A glutamate on one of the target's helices stood out at this site: four side chains of the starting antibody converged on it. The target was a DUF2795 domain-containing protein from Halosimplex, and the binder was an antibody Fv. All structures and binding outcomes here were predicted by a model, and none was measured in an experiment.

Target sequence: MELELAELGEYLEQFDYPTERDELAAACGGVELRLAEGERNLGDLLAGAHTDRFDSADDAYTAVQNDLPREAVGEPYQSEGEGD

Starting design: VH: QVQLKESGPGLVAPSQSLSITCTVSGFSLTSHNVNWVRQPPGKGLEWLGMILNSGSTYYNSALKSRLSISKDNSKSQVFLKMNSLHTDDTARYYCARRSSGKKVYWGQGTTLTVSS VL: DIQMTQSPASLSASVGETVTITCRASGNAYNLVAWYQQKQGKSPQLLVYYTSLLADGVPSRFSGSGSGTQYSLKINSLQPEDFGSYYCQHSFLFYSTFGGGTKLEIK

Predicted complex (target, then binder):
């Protein structure tokens, strides 16, 4: 399945939280996130998170964004990814 | 501890409307979604719809024109309403909440009989 | 909407046998498939979620598998307490669909 980056937030809201990282990564293993430069597997992006669980869809969303190359998100950020 | 309990009219005439209340405890309706499922006697499970923590609702497409789900967060109550009842709507009605995929909390269900 | 076609509708087996119940989705279910057990007069109980993850307290003789449009629940070494009805469920973007169910009877 292909998912646009703009659709990621709503897509992640369908899951129950809190959830373990590896469980959500497994659930998303069939999802390719379409980016400005190609595609990234959503399950792989979630598996790469620095935490072992997500307490909300917003936590999962932030983890995915933190794993993306800056050029893949389509708009330059004025300051480099400050905040966790 | 998480609990859900359905209450409804038990017996309703055809063409009338149904209202079933799911009263929850042990969790907040602002933090969790609630699903409605029914099961006709001797038949399988049928998903009816869901209300999100945000209040957004989603319905089984076959029943959407007759269903309405709402909630009152302060009373810890979720409401299922169904119009234009048929005898085929005779079933046990459940509300349910999932927890992180590892467990689903179900009410005990309440029986609705639609009969003239 | 994705439809879930569950088979068989009923199944008889002896204690100690291995049984498999299948669900076919009308389109790709993306592994978002759960399995439930329901004993007579009781609410359903979750067995498996995300195709292959066991719910809390479920014995390891239960296993789920599948991908694409084909999903299965396997029960190894069937026990007397395993008889009842089984349902698959697909959930995607806030919508959900159950399979028609399988009644498992112990010979």
């Amino acid at each position: 399945m292909e998912l646009e980056l703009a659709e990621l937030g709503e897509y992640l809201e369908q899951f129950d939280y809190p959830t373990e990282r590896d469980e959500l990564a497994a659930a998303c293993g069939g999802v390719e996130l379409r980016l400005a430069e190609g595609e990234r597997n959503l399950g792989d992006l979630l598996a790469g998170a620095h935490t072992d669980r997500f307490d909300s869809a917003d936590d999962a969303y932030t983890a995915v964004q933190n794993d993306l190359p800056r050029e893949a998100v389509g708009e330059p950020y004025q300051s480099e990814g400050e905040g966790d | 501890q998480v609990q859900l309990k359905e209450s409804g009219p038990g017996l309703v005439a055809p063409s009338q409307s149904l209202s079933i209340t799911c009263t929850v405890s042990g969790f907040s309706l602002t933090s969790h979604n609630v699903n409605w499922v029914r099961q006709p006697p001797g038949k399988g499970l049928e998903w009816l719809g869901m209300i999100l923590n945000s209040g957004s609702t989603y319905y089984n497409s076959a029943l959407k024109s007759r269903l309405s789900i709402s909630k009152d967060n302060s009373k810890s109550q979720v409401f299922l309403k169904m119009n234009s009842l048929h005898t085929d709507d005779t079933a046990r009605y459940y509300c349910a909440r999932r927890s992180s995929g590892k467990k689903v909390y179900w009410g005990q269900g309440t029986t609705l009989t639609v009969s003239s | 909407d994705i439809q879930m076609t569950q088979s068989p509708a009923s199944l008889s087996a002896s204690v100690g046998e291995t049984v498999t119940i299948t669900c076919r989705a009308s389109g790709n279910a993306y592994n978002l498939v759960a399995w439930y057990q329901q004993k007579q007069g009781k609410s359903p109980q979750l067995l498996v979620y995300y195709t292959s993850l066991l719910a809390d307290g479920v014995p390891s003789r239960f296993s789920g598998s599948g991908s694409g449009t084909q999903y299965s629940l396997k029960i190894n070494s069937l026990q007397p307490e395993d008889f009842g009805s089984y349902y698959c469920q697909h959930s995607f973007l806030f919508y959900s669909t159950f399979g028609g169910g399988t009644k498992l009877e112990i010979k």

Binder residues carry the prefix H: (heavy chain) or L: (light chain), and target residues carry none. Numbering is sequential along each chain and follows no antibody scheme. Each design was built on, and compared with, the best one so far, called the template.

At the start, H:R98 and H:K102 formed salt bridges with D16 and E23, respectively. The light chain covered M1, Y11, E13, Q14, F15, E23 and A27, using aromatic rings and leucines.

## Design 1: L:Y50Q

With L:Y50Q in CDR-L2, predicted affinity fell sharply. The tyrosine had lain against F15, E23 and A27, and with glutamine the model could not place the antibody reliably. A flexible amide was probably a poor substitute for a broad ring on this partly nonpolar patch.

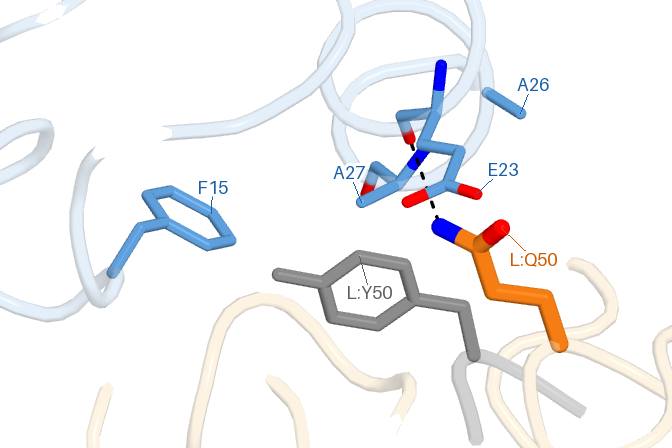
L:Y50Q near F15, E23, A26 and A27, with the old side chain in gray, the new one in orange and target residues in blue. These views use one predicted model apiece and draw its polar contacts as dashes; the text goes by what most predictions agree on, which may be fewer bonds.

## Design 2: L:F92L

L:F92L in CDR-L3 was predicted to be beneficial, and this design became the template. Leucine touched M1 and Y11, just as phenylalanine had. The contacts therefore did not explain the gain, though a smaller, more adaptable hydrophobic group may have fitted more easily.

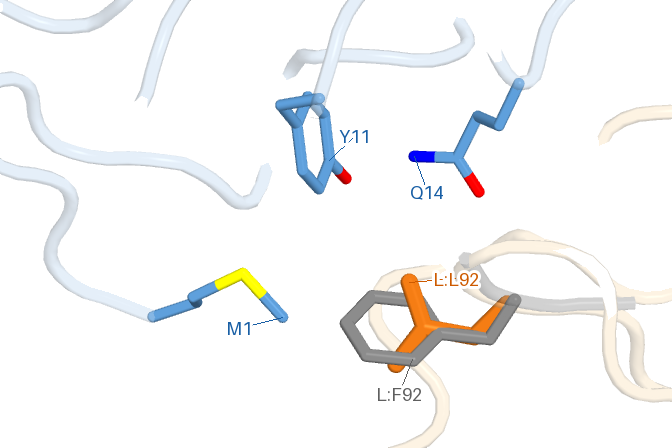
L:F92L beside M1, Y11 and Q14.

## Design 3: L:L92Y

L:L92Y, at the same position, scored far below the template. Where leucine had met M1 and Y11, tyrosine gave no dependable complex. The order of leucine, then phenylalanine, then tyrosine suggested limited room and a poor setting for a hydroxyl. Leucine stayed.

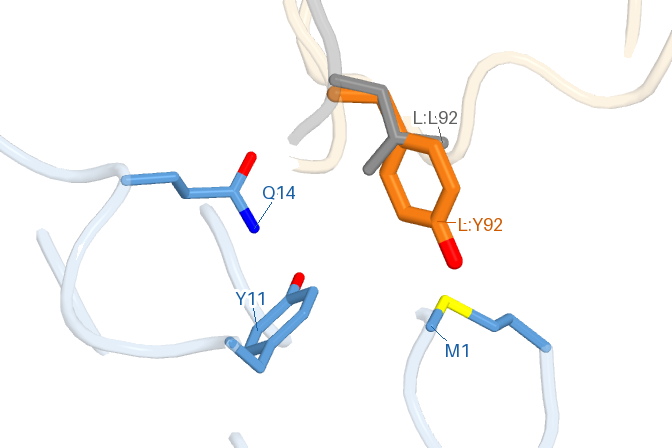
L:L92Y with M1, Y11 and Q14.

## Design 4: L:Y30L + L:Y49R

Combining L:Y30L in CDR-L1 with L:Y49R in the framework was predicted to be neutral, and the template was unchanged. L:L30 kept the contact with M1, while L:R49 replaced a hydrogen bond to E23 with a salt bridge. Elsewhere, L:L53 reached A26, L:L92 left M1, and H:K102 lost its own bridge to E23. The arginine may simply have taken over the lysine's partner, for no net gain.

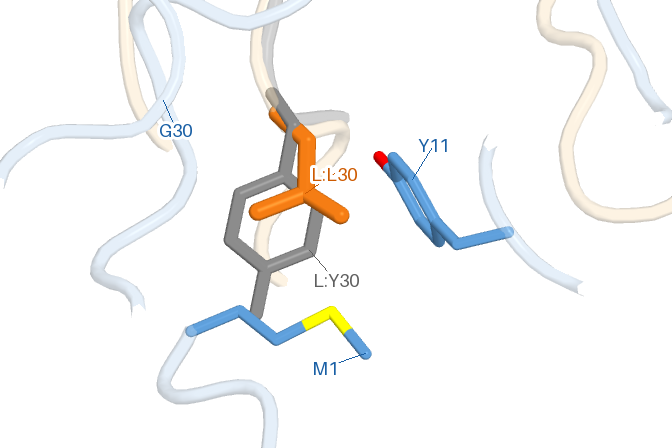
L:Y30L near M1, Y11 and G30.

## Design 5: H:S100I + L:L93Q

H:S100I in CDR-H3 together with L:L93Q in CDR-L3 made the antibody much less likely to bind, by the model. Serine had hydrogen-bonded to the backbone of P18. Isoleucine instead rested on Q14 and F15, and its backbone bonded to those of Q14 and D16. L:Q93 kept a backbone hydrogen bond to Q14 but lost leucine's packing against Y11. The new contacts apparently did not repay the losses, though neither mutation could be blamed alone.

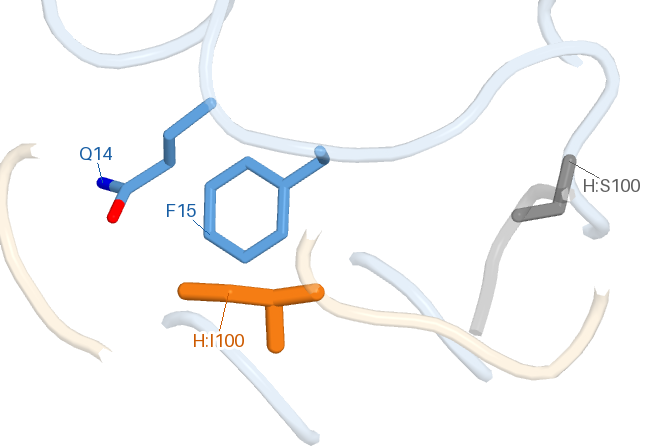
H:S100I near Q14 and F15, with the old binder laid onto the new pose.

## Design 6: H:S100R + L:L93Q

H:S100R + L:L93Q was predicted to be severely damaging. The template's bond to P18 and packing on Y11 gave way to a complex too uncertain to interpret. Sharing L:L93Q with the previous design made that polar replacement a suspect, but both designs had also removed the serine.

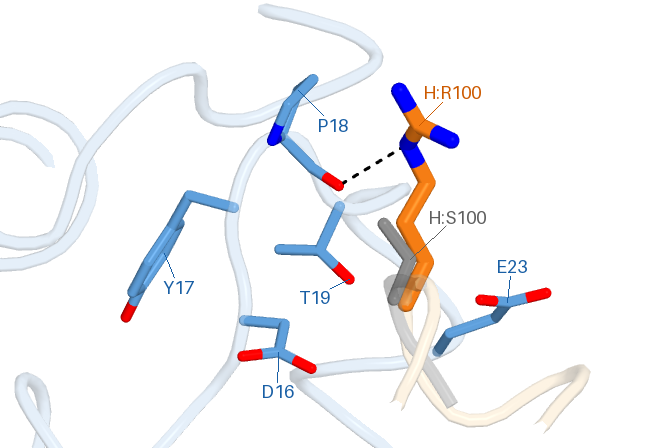
H:S100R among D16, Y17, P18, T19 and E23.

## Design 7: L:Y30N

Predicted affinity fell steeply with L:Y30N. Tyrosine had leaned on M1, whereas asparagine left the binding arrangement unresolved. A short polar amide presumably offered the methionine too little nonpolar surface.

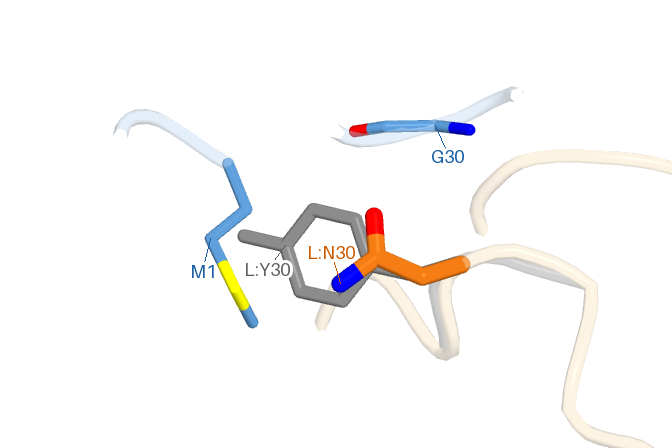
L:Y30N near M1 and G30, with the variant laid onto the earlier design's pose.

## Design 8: L:L93F

L:L93F scored far below the template. Phenylalanine preserved the Y11 contact and the backbone bond to Q14, and also reached M1 and L3, while H:K102 lost its packing against E23. The larger ring may have disturbed the fit across the interface. Touching more residues did not in itself improve the prediction.

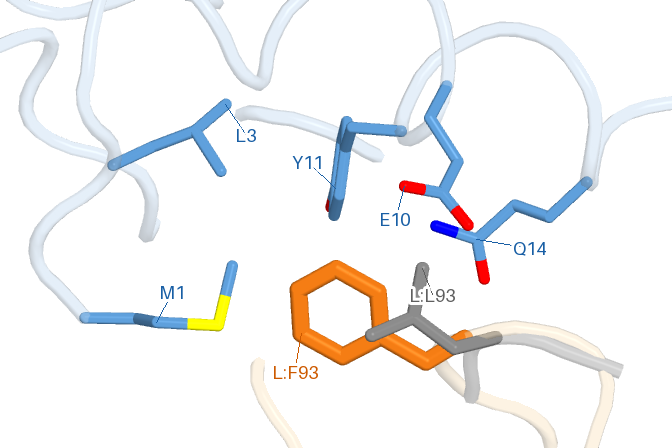
L:L93F with M1, L3, E10, Y11 and Q14.

## Design 9: L:F94S

L:F94S in CDR-L3 was predicted to be strongly deleterious. The ring had covered E13 and Q14, and without it the model found no convincing placement. Glutamate and glutamine have nonpolar stems that a ring can lie along, and serine was probably too small to cover them.

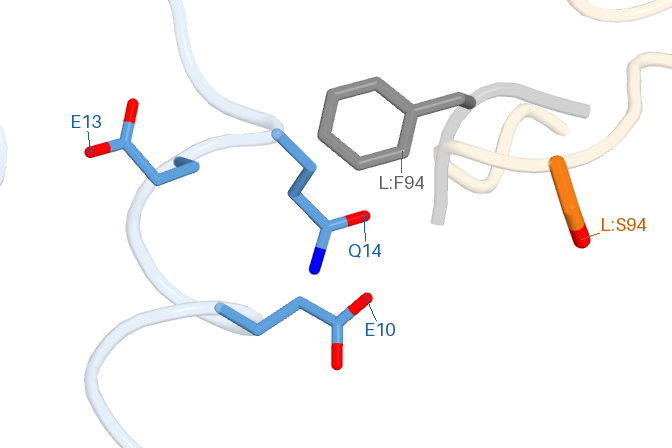
L:F94S near E10, E13 and Q14, with the variant laid onto the earlier design's pose.

## Design 10: L:Y30E

By the model, L:Y30E left the antibody far less likely to bind. Glutamate still touched M1 and even added a hydrogen bond to its backbone, so the contacts did not account for the drop. One plausible cost was bringing negative charge to an already acidic target.

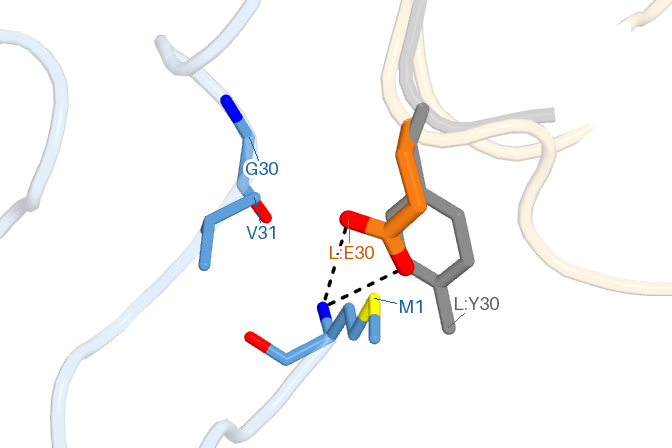
L:Y30E beside M1, G30 and V31.

## Design 11: L:L32F + L:F94T

When L:L32F in CDR-L1 was paired with L:F94T, predicted affinity fell a long way. The original residues had contacted A27 and the E13 and Q14 pair, respectively, and the variant had no trustworthy pose. Losing the ring of L:F94 echoed design 9, although crowding by L:F32 could also have contributed.

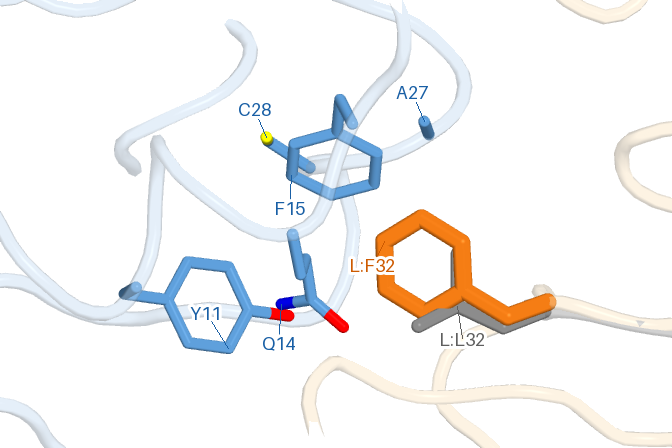
L:L32F near Y11, Q14, F15, A27 and C28, with the variant laid onto the earlier design's pose.

## Design 12: H:L52K + L:Y49F

H:L52K in CDR-H2 plus L:Y49F was predicted to be advantageous, and both mutations joined L:F92L in the template. H:L52 had made no stable target contact, whereas lysine formed a salt bridge with E13. L:F49 still lay against E23 but lacked the hydroxyl for a hydrogen bond, so that bond appeared dispensable here. Added positive charge plausibly suited the acidic surface, but the two contributions could not be separated.

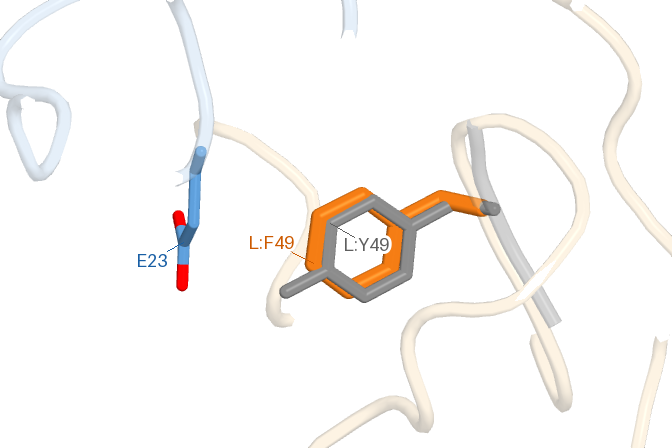
L:Y49F beside E23.

## Design 13: L:Y30E + L:L93F

L:Y30E + L:L93F scored far below the new template. The contacts with M1 and Y11 and the backbone bond to Q14 all persisted, offering no explanation. Each mutation had been predicted to be deleterious alone, and combining them in a better background did not rescue them.

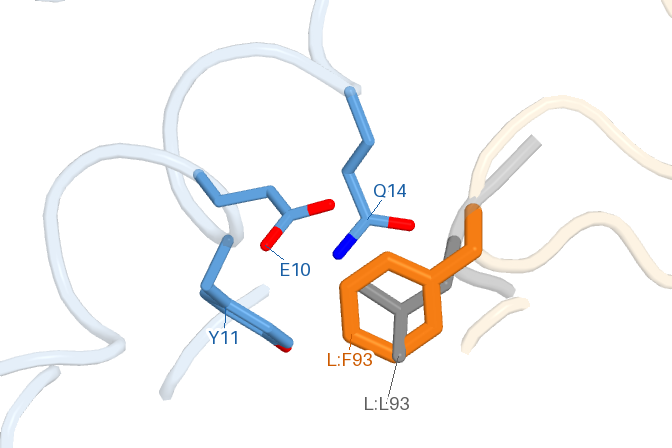
L:L93F near E10, Y11 and Q14.

## Design 14: L:Y30V

Predicted affinity rose with L:Y30V, which was carried into the template. Valine held the contact with M1, while L:L53 gained A26 and L:L93 settled against Q14. Meanwhile L:L92 lost M1, and the H:K52 salt bridge to E13 disappeared. Unlike asparagine or glutamate, valine kept a nonpolar surface beside M1, and its compactness may have let the light chain seat better.

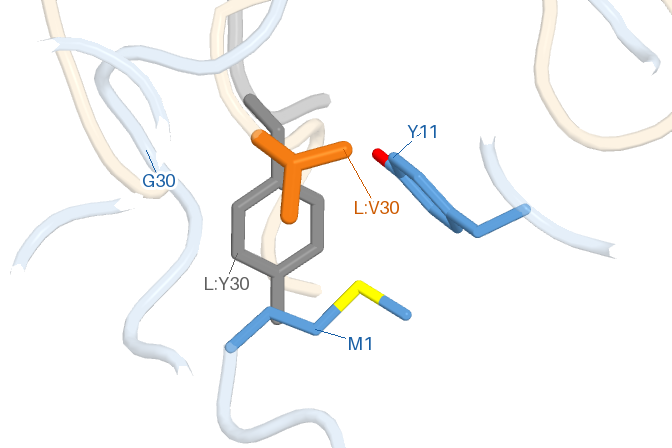
L:Y30V with M1, Y11 and G30.

## Design 15: H:S100R + L:N28F

H:S100R combined with L:N28F in CDR-L1 was predicted to be highly damaging. In this template the serine nestled against D16 and T19, whereas arginine only grazed D16 and P18. L:F28 merely brushed M1, as asparagine had. Arginine may have been too bulky despite its complementary charge, but a cost from the new phenylalanine could not be excluded.

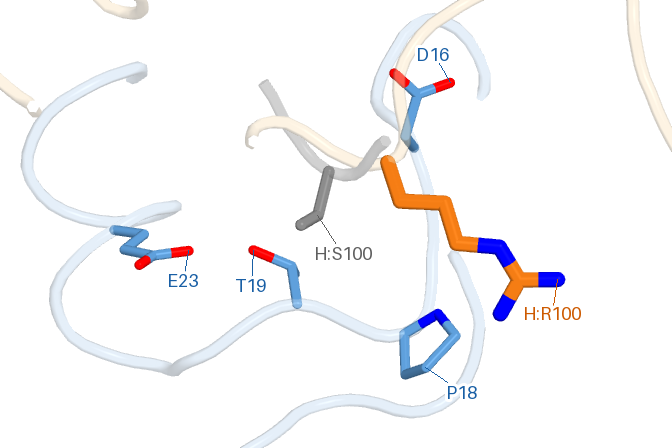
H:S100R near D16, P18, T19 and E23.

## Design 16: H:N53S

H:N53S in CDR-H2 was predicted to be tolerated, scoring about level with the template, and was not kept. Neither asparagine nor serine made lasting contact with the target, consistent with the lack of effect.

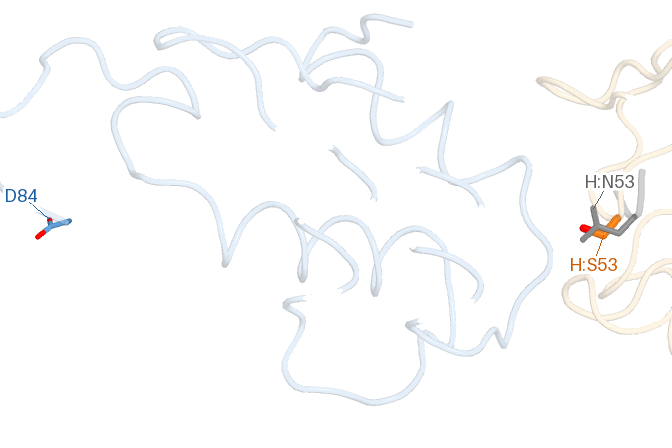
H:N53S shown with D84.

## What the predictions favored

Design 14 was the best overall and scored far above the start in predicted binding. It carried H:L52K + L:Y30V + L:Y49F + L:F92L.

Final design: VH: QVQLKESGPGLVAPSQSLSITCTVSGFSLTSHNVNWVRQPPGKGLEWLGMIKNSGSTYYNSALKSRLSISKDNSKSQVFLKMNSLHTDDTARYYCARRSSGKKVYWGQGTTLTVSS VL: DIQMTQSPASLSASVGETVTITCRASGNAVNLVAWYQQKQGKSPQLLVFYTSLLADGVPSRFSGSGSGTQYSLKINSLQPEDFGSYYCQHSLLFYSTFGGGTKLEIK

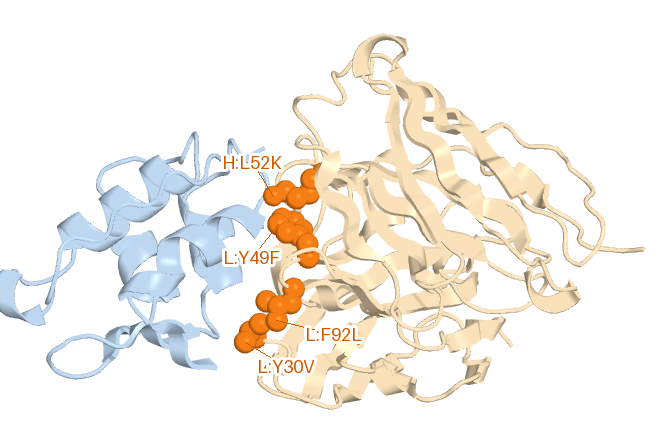
The whole final complex, with the target in pale blue, the binder in pale orange and side chains that differ from the start as orange spheres.

In the confidently modelled final interface, the heavy chain supplied positive charge, with H:R98 bridging D16 and H:K102 bridging E23, though neither was tested by mutation. A small residue seemed to suit H:S100, with the caveat that its larger replacements always came with a second mutation.

The light chain supplied most of the packing. The predictions favored aromatic rings at L:Y50, over F15, E23, A26 and A27, and at L:F94, against Q14. L:L32, L:F49 and L:L53 completed the cover around E23 and A27. Near M1 and Y11, the preference was for aliphatic side chains of modest size: L:V30, L:L92 and L:L93. The changes to avoid, by the model, were trading the rings of L:Y50 or L:F94 for smaller polar groups, placing an amide or acid at L:30, and enlarging the two CDR-L3 leucines into aromatics.